The target is a bacterial DUF2958 domain-containing protein.

Target sequence: MISDYKDERQGRIPRLYQTESIPAEEKLIYHHFFIGDSHWYAAEFDGEDIFFGYAILNGDLQNAEWGYFSLQELKNVKFGPLRVEVDCSWEVKRFQEI

Starting nanobody, numbered sequentially along the chain: QVKLEESGGGLVQAGGSLRLSCAASERVANSAIMAWFRQAPGAEREFVAVINGRRGSTYYADSVKGRFTISRDNAKVTVYLQMNNLKREDTAVYFCAVKFFLFGITEEEYYPYWGQGTQVTVSS

Predicted starting complex, target first:
């Protein structure tokens, strides 16, 4: 449940901007959040609310892009009874391995 | 947390101009959706204008089109609202707000970050 998400500094996610010199395909992805066909892959986190990562909205791979997204906003996303889920089985991997 | 501070409000004569500023505490706001809302006494807060920080696109409420212009200065992490040809109905507290998702950009309930507001009063 995204509502139960904890700051992953203990899990070593980089702070914002710290992976700027790393090519997208080589960035490590520390979290996967999803609802239906929408996905967020987090590479950086400010320790509080703001992630940097890759978003796929409603399965639209053509418009998927890197950008910033907010934990507060993720907690408020709804699709009927569905809410954003944390992928509890996620293991840290390079973006290209997705 | 993104902290927002509005400034530039005041008393202005009808037909006059005023420029509001909204300074953000975090550079990530330059990549965010930044909007102005306003609230007149006894009314609900209403959308005024929004700018998409990544793409630069803008959108305006019908009541202000042609008179108001939203813009930004990334070096100062600041968004502006230039208000021209002001009318008495523009009197309100103006609020700056920030979000990151493109969903609900004109709906106040979808904005997680808000400033404290700045009063604009249009006389005569």
């Amino acid at each position: 449940m995204i509502s139960d998400y904890k700051d992953e500094r203990q899990g070593r996610i980089p702070r914002l901007y710290q992976t700027e010199s790393i090519p997208a395909e080589e960035k490590l992805i520390y979290h996967h959040f999803f609802i239906g066909d929408s996905h967020w892959y987090a590479a950086e986190f400010d320790g509080e609310d703001i992630f940097f990562g890759y978003a796929i909205l409603n399965g639209d791979l053509q418009n998927a892009e890197w950008g910033y997204f907010s934990l507060q906003e993720l907690k408020n996303v709804k699709f009927g009874p569905l809410r954003v889920e944390v992928d509890c089985s996620w293991e840290v991997k390079r973006f290209q391995e997705i | 947390q993104v902290k927002l501070e509005e400034s530039g409000g005041g008393l202005v004569q009808a037909g006059g101009s005023l420029r509001l500023s909204c300074a953000a505490s975090e550079r990530v706001a330059n990549s965010a959706i930044m909007a102005w809302f306003r609230q007149a006494p006894g009314a609900e807060r209403e959308f005024v204008a929004v700018i998409n920080g990544r793409r630069g696109s803008t959108y305006y409420a019908d009541s202000v089109k042609g008179r108001f212009t939203i813009s930004r200065d990334n070096a100062k992490v600041t968004v502006y609202l230039q208000m021209n040809n002001l009318k008495r109905e523009d009197t309100a507290v103006y609020f700056c707000a920030v979000k990151f998702f493109l969903f609900g950009i004109t709906e106040e309930e979808y904005y997680p970050y808000w400033g404290q507001g700045t009063q604009v009063t249009v006389s005569s």

All structures and changes in binding described here are computed, not measured.

## Variant 1

In the computational model, does S31N/R55T tighten or loosen the complex?

Prediction: It loosens it, and the parent sequence stays. In CDR1, Ser31 rests against target Tyr68, which the more polar Asn31 only grazes. CDR2 position 55 has no steady contact either way, so the poorer packing may be responsible.

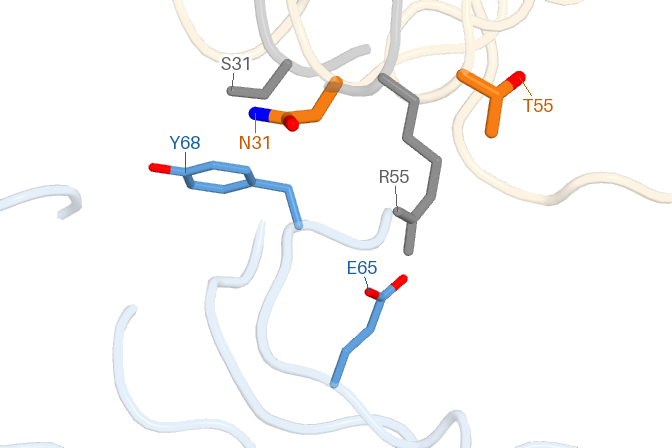
S31N/R55T near target Glu65 and Tyr68, with old side chains gray, new ones orange and target residues blue. Throughout, dashed lines are the polar contacts of just the one model drawn; only those that persist from model to model count as bonds in the text.

## Variant 2

Gain, loss or no change from R27L/R54N/K99L/F101Y?

Prediction: A large loss, with no reliable binding pose. Leu99 cannot form the salt bridge from CDR3 Lys99 to target Glu73. Tyr101 brings a hydroxyl to the greasy target patch of Trp40, Phe69, Leu74 and Val77. Also replaced are Arg54, which hydrogen-bonds to the target's Trp66 backbone, and the peripheral Arg27.

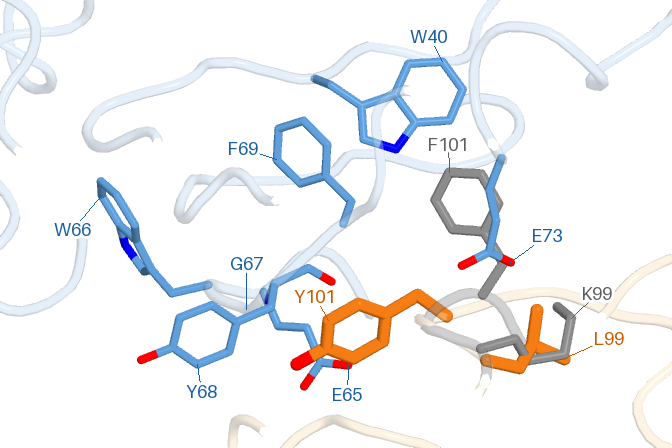
F101Y and K99L overlaid on the parent's pose, near target Trp40, Phe69 and Glu73.

## Variant 3

Does V28P/K99S/Y110G/P112Y tend to improve or spoil binding?

Prediction: It spoils it badly, leaving no trustworthy pose. Proline lacks an amide hydrogen and could disturb Val28's backbone bond to target Tyr17. In CDR3, Lys99's charge goes, bulky tyrosine replaces Pro112 against target Gln72 and Glu73, and the lightly engaged Tyr110 loses its ring. No one substitution can be blamed.

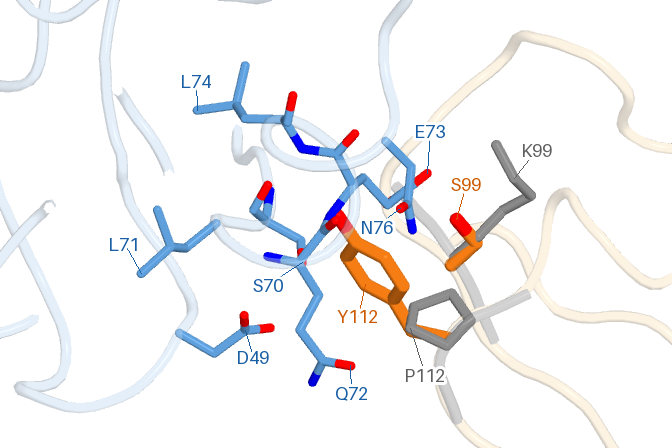
P112Y and K99S overlaid on the parent's pose, near target Gln72 and Glu73.

## Variant 4

What does V28S/K99T/F100M/Y113V do to target engagement?

Prediction: Engagement is probably far weaker, and the model cannot place the binder. Val28 and CDR3 Phe100 both cover target Ile50 and Tyr68, a surface that may suit polar serine and flexible methionine less well. The groups linking Lys99 to target Glu73 and Tyr113 to target Asp49 also disappear.

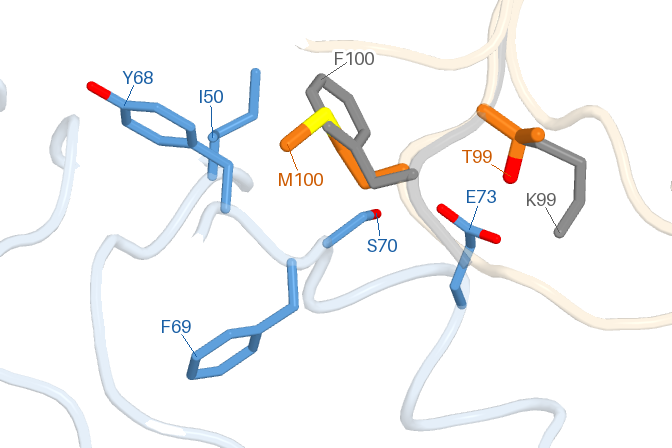
F100M and K99T overlaid on the parent's pose, near target Ile50, Tyr68 and Glu73.

## Variant 5

Could F101T/P112L boost affinity for the target?

Prediction: No, it likely reduces it sharply, and no dependable pose emerges. Threonine may be too small and polar for the hydrophobic patch under Phe101. Leucine also removes the backbone restraint of Pro112, which lies against target Gln72 and Glu73.

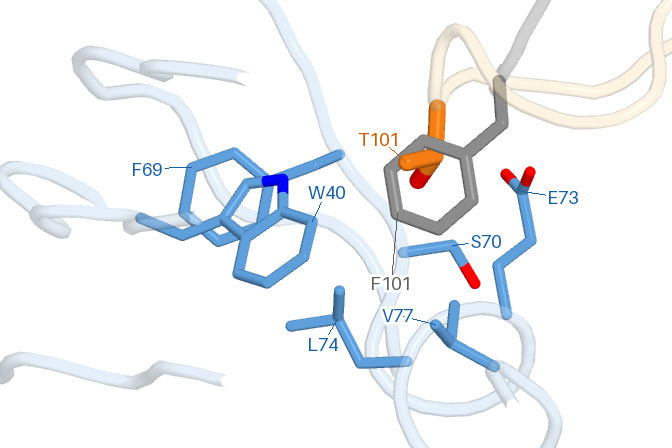
F101T near target Trp40, Phe69, Leu74 and Val77.

## Variant 6

Does V28M/F100K retain, exceed or fall short of the parent's binding?

Prediction: It falls far short, with the pose uncertain. Both parent residues lie on target Ile50 and Tyr68. Methionine keeps position 28 nonpolar, whereas Lys100 trades a ring for a charge that is probably costly to bury there.

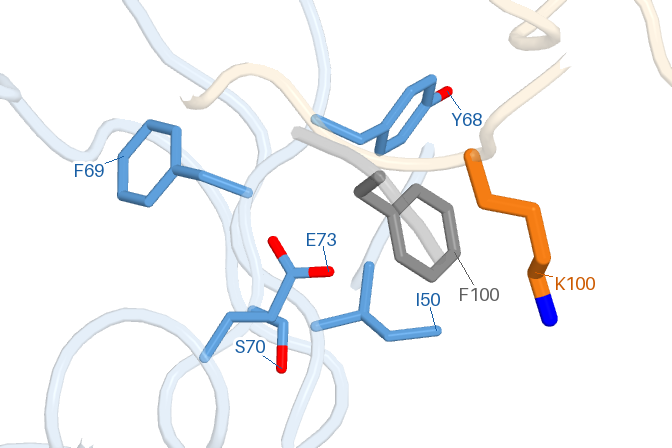
F100K near target Ile50, Tyr68 and Phe69.

## Variant 7

Is the modelled complex tighter or looser with F101L/L102R?

Prediction: Tighter, and this becomes the parent sequence. Leu101 gives up target Trp40 and Val77 but still meets Phe69 and Leu74 and keeps its backbone bond to Glu73. Next along CDR3, Leu102 had no steady partner, while Arg102 forms a salt bridge with target Glu65. Either substitution could supply the gain.

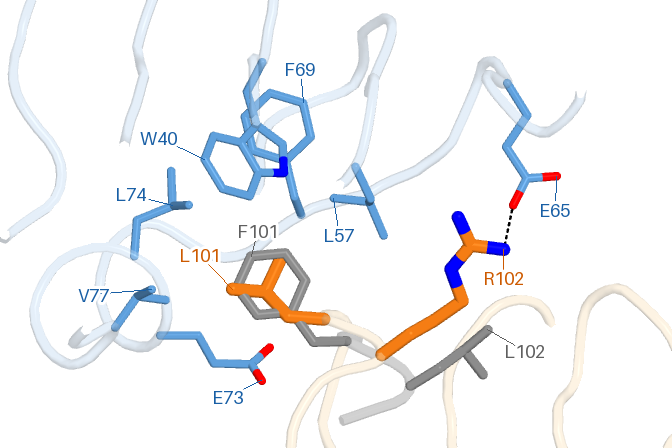
F101L/L102R near target Glu65, Phe69 and Leu74.

## Variant 8

Is S31D/R54Y/F100M/L101Y a gain, a loss or neither?

Prediction: A large loss, without a credible pose. Binder Arg54 now pairs with target Glu65, so replacing it and adding Asp31 beside target Tyr68 makes the binder more negative toward an acidic surface. Met100 and Tyr101 also alter the hydrophobic contact around target Phe69.

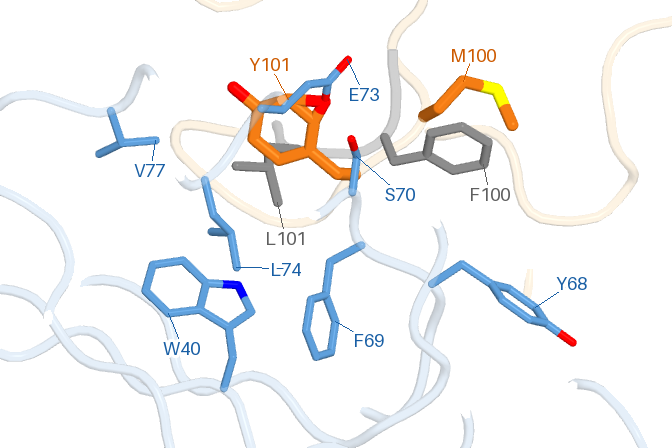
L101Y and F100M near target Tyr68, Phe69 and Leu74.

## Variant 9

Would R27M/R102K help or hurt binding?

Prediction: It seems to do neither, so the parent is kept. Lys102 preserves the salt bridge to target Glu65, and CDR1 Met27 merely brushes target Tyr17, as arginine did.

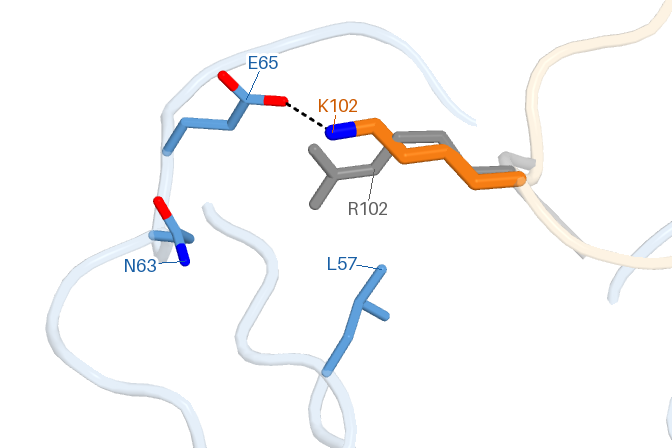
R102K near target Asn63 and Glu65.

## Variant 10

How does V28Y/F103Y affect engagement of the target?

Prediction: It probably strengthens it, and both substitutions are carried forward. In the current parent, Val28 packs only against target Tyr68. The larger Tyr28 also reaches Leu16 and Ile50 and bonds through its backbone to Tyr17, while binder Arg27 gains a salt bridge to target Glu20. CDR3 Tyr103 loses phenylalanine's hold on target Val77 here, so CDR1 is the likelier source of the gain.

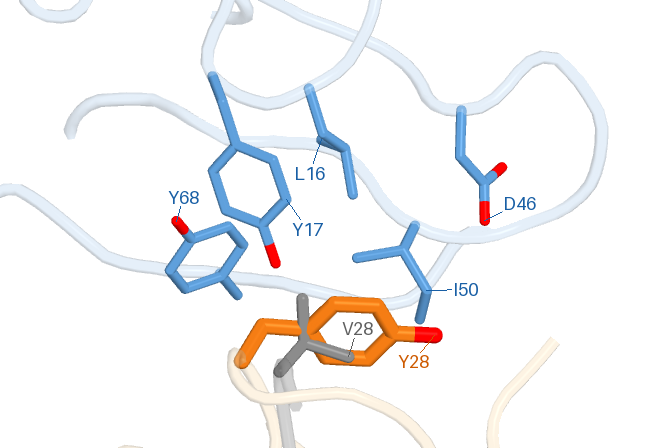
V28Y near target Leu16, Tyr17, Ile50 and Tyr68.

## Variant 11

Might Y28K/R54K/R55K/Y110K raise affinity?

Prediction: No, it likely lowers it greatly. Lys28 touches the same hydrophobic residues as tyrosine, but brings a charge and loses the backbone bond to target Tyr17. Lys55 drops the salt bridge that Arg55 now makes with target Glu65. Lys54 keeps arginine's contacts, and position 110 stays marginal.

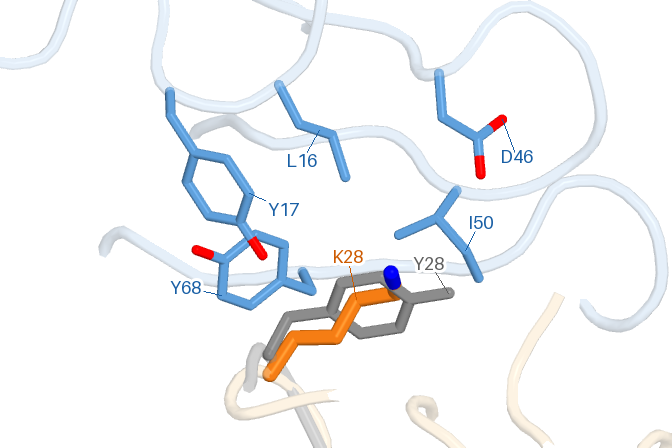
Y28K near target Leu16, Tyr17, Ile50 and Tyr68.

## Variant 12

Does F100V/Y113N match, surpass or trail the parent?

Prediction: It trails far behind, and the model finds no convincing pose. Valine is probably too small to span target Ile50, Tyr68 and Phe69 as Phe100 does. Asparagine may be too short to inherit Tyr113's hydrogen bond to target Asp49.

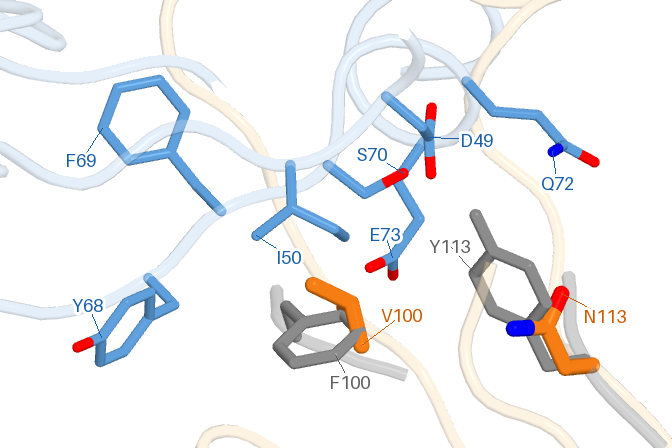
F100V/Y113N overlaid on the parent's pose, near target Asp49, Ile50 and Tyr68.

## Variant 13

Does S31F/N52D/R54K/Y110K tighten or loosen the modelled complex?

Prediction: It tightens it, giving a new parent sequence. Phe31 packs against target Tyr68, which serine by now only skims, and this added nonpolar contact plausibly helps. Lys54 keeps the bond to the target's Trp66 backbone but lies against Glu65 without a salt bridge. CDR2 position 52 and CDR3 position 110 make little or no contact before or after. Since R54K and Y110K are tolerated here, variant 11 more likely suffers from Y28K or R55K.

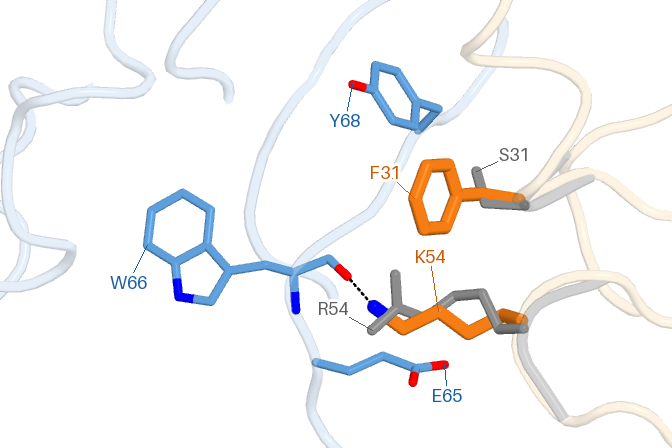
R54K and S31F near target Glu65, Trp66 and Tyr68.

## Variant 14

Gain, loss or no change with F100L/Y113H?

Prediction: Loss. Leu100 no longer reaches target Ile50, and His113 bonds to target Asp49 but not to Gln72, which Tyr113 now also holds. Binder Leu101 slips off target Phe69 and Leu74, and binder Tyr28 off target Leu16. New hydrogen bonds from binder Glu26 and Arg27 to target Tyr17 apparently do not compensate.

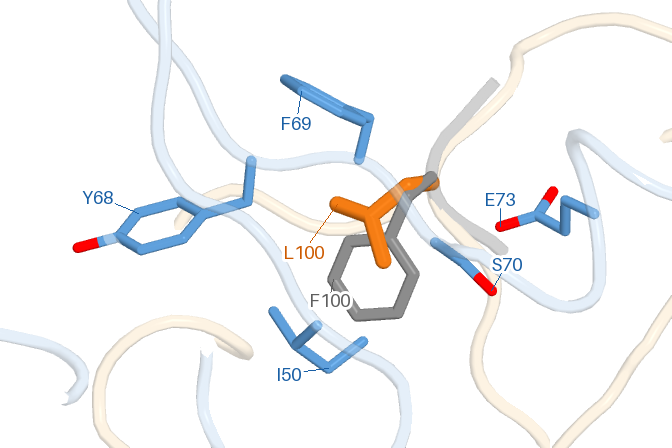
F100L near target Ile50, Tyr68 and Phe69.

## Variant 15

Is F100L/R102W likely to improve or spoil binding?

Prediction: It spoils it considerably. Leu100 again misses target Ile50, although binder Tyr113 now packs there, and binder Leu101 loses target Phe69. Bulky Trp102 gives up the salt bridge to target Glu65 and finds no stable replacement, which may compound the poorer packing.

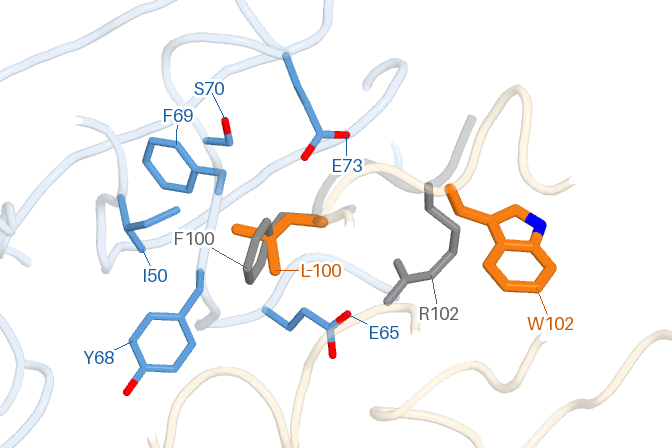
F100L/R102W near target Ile50, Glu65 and Phe69.

## Variant 16

What follows for target engagement from F31L/K54Q/R55V/F100Y?

Prediction: It is probably much weaker. Leu31 and Tyr100 keep their predecessors' contacts, so the clearer change is CDR2's loss of positive charge. Gln54 hydrogen-bonds to target Glu65 instead of the Trp66 backbone, and Val55 cannot pair with Glu65. Binder Arg27 also loses target Glu20.

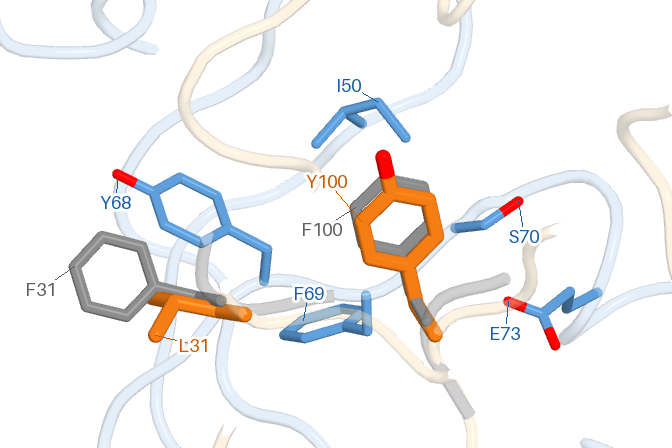
F100Y and F31L near target Ile50, Tyr68 and Phe69.

## Variant 17

Could R102N/Y103D strengthen binding?

Prediction: No, it likely stays level, and the parent stands. Asn102 abandons target Glu65 and just grazes target Leu57. Asp103 replaces a tyrosine now resting on target Val77 and sits near the like-charged Glu73. Binder Gln1 loses its hydrogen bond to target Glu48. The contacts do not explain this tolerance, but Arg102's salt bridge appears dispensable.

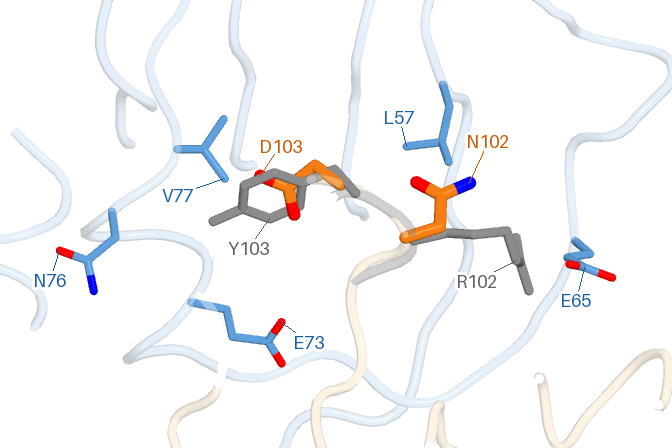
R102N/Y103D near target Glu65, Glu73 and Val77.

## Variant 18

Does K110D/Y113N retain, exceed or fall short of the parent's binding?

Prediction: It falls short. Asn113 makes neither of tyrosine's hydrogen bonds to target Asp49 and Gln72, probably for lack of reach. Asp110 stays at the fringe of target Glu73, where its charge may be unwelcome. Binder Gln1 again loses its bond to target Glu48.

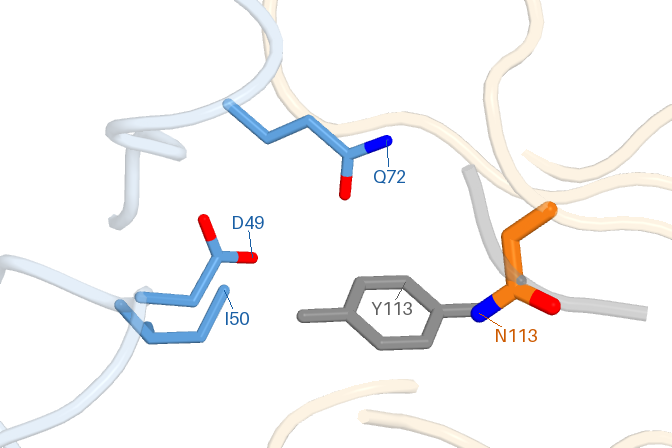
Y113N near target Asp49, Ile50 and Gln72.

## What the predictions favor

The best design is variant 13, which carries V28Y/S31F/N52D/R54K/F101L/L102R/F103Y/Y110K. It has a confidently modelled interface and is predicted to bind far better than the starting nanobody.

Final sequence: QVKLEESGGGLVQAGGSLRLSCAASERYANFAIMAWFRQAPGAEREFVAVIDGKRGSTYYADSVKGRFTISRDNAKVTVYLQMNNLKREDTAVYFCAVKFLRYGITEEEKYPYWGQGTQVTVSS

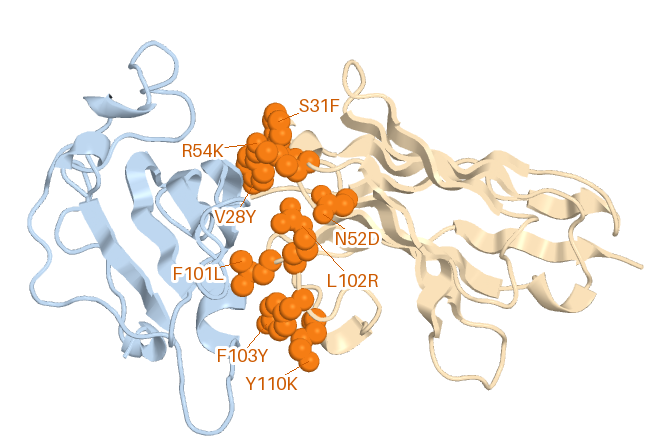
The final complex, with the target pale blue, the binder pale orange and side chains that differ from the start as orange spheres.

The predictions favor aromatic and nonpolar side chains over the target's Ile50, Tyr68 and Phe69: Tyr28 and Phe31 from CDR1, and Phe100 and Leu101 from CDR3. The backbones of those two CDR3 residues also hydrogen-bond to target Glu73.

Around this core, they favor positive charges facing the target's acids, with Lys99 at Glu73, Lys54 and Arg55 at Glu65, and Arg27 at Glu20. Binder Pro112 packs on target Gln72 and Glu73, while Tyr113 supplies a long hydrogen-bonding side chain for target Asp49 and Gln72. Binder positions 102 and 103 look more forgiving.

Every variant replacing binder Lys99, Phe100, Pro112 or Tyr113 is predicted to bind less well, though each substitution comes with others and none is tested alone. The predictions argue against shrinking Phe100, placing charges on the hydrophobic core, or stripping the positive charge from CDR2.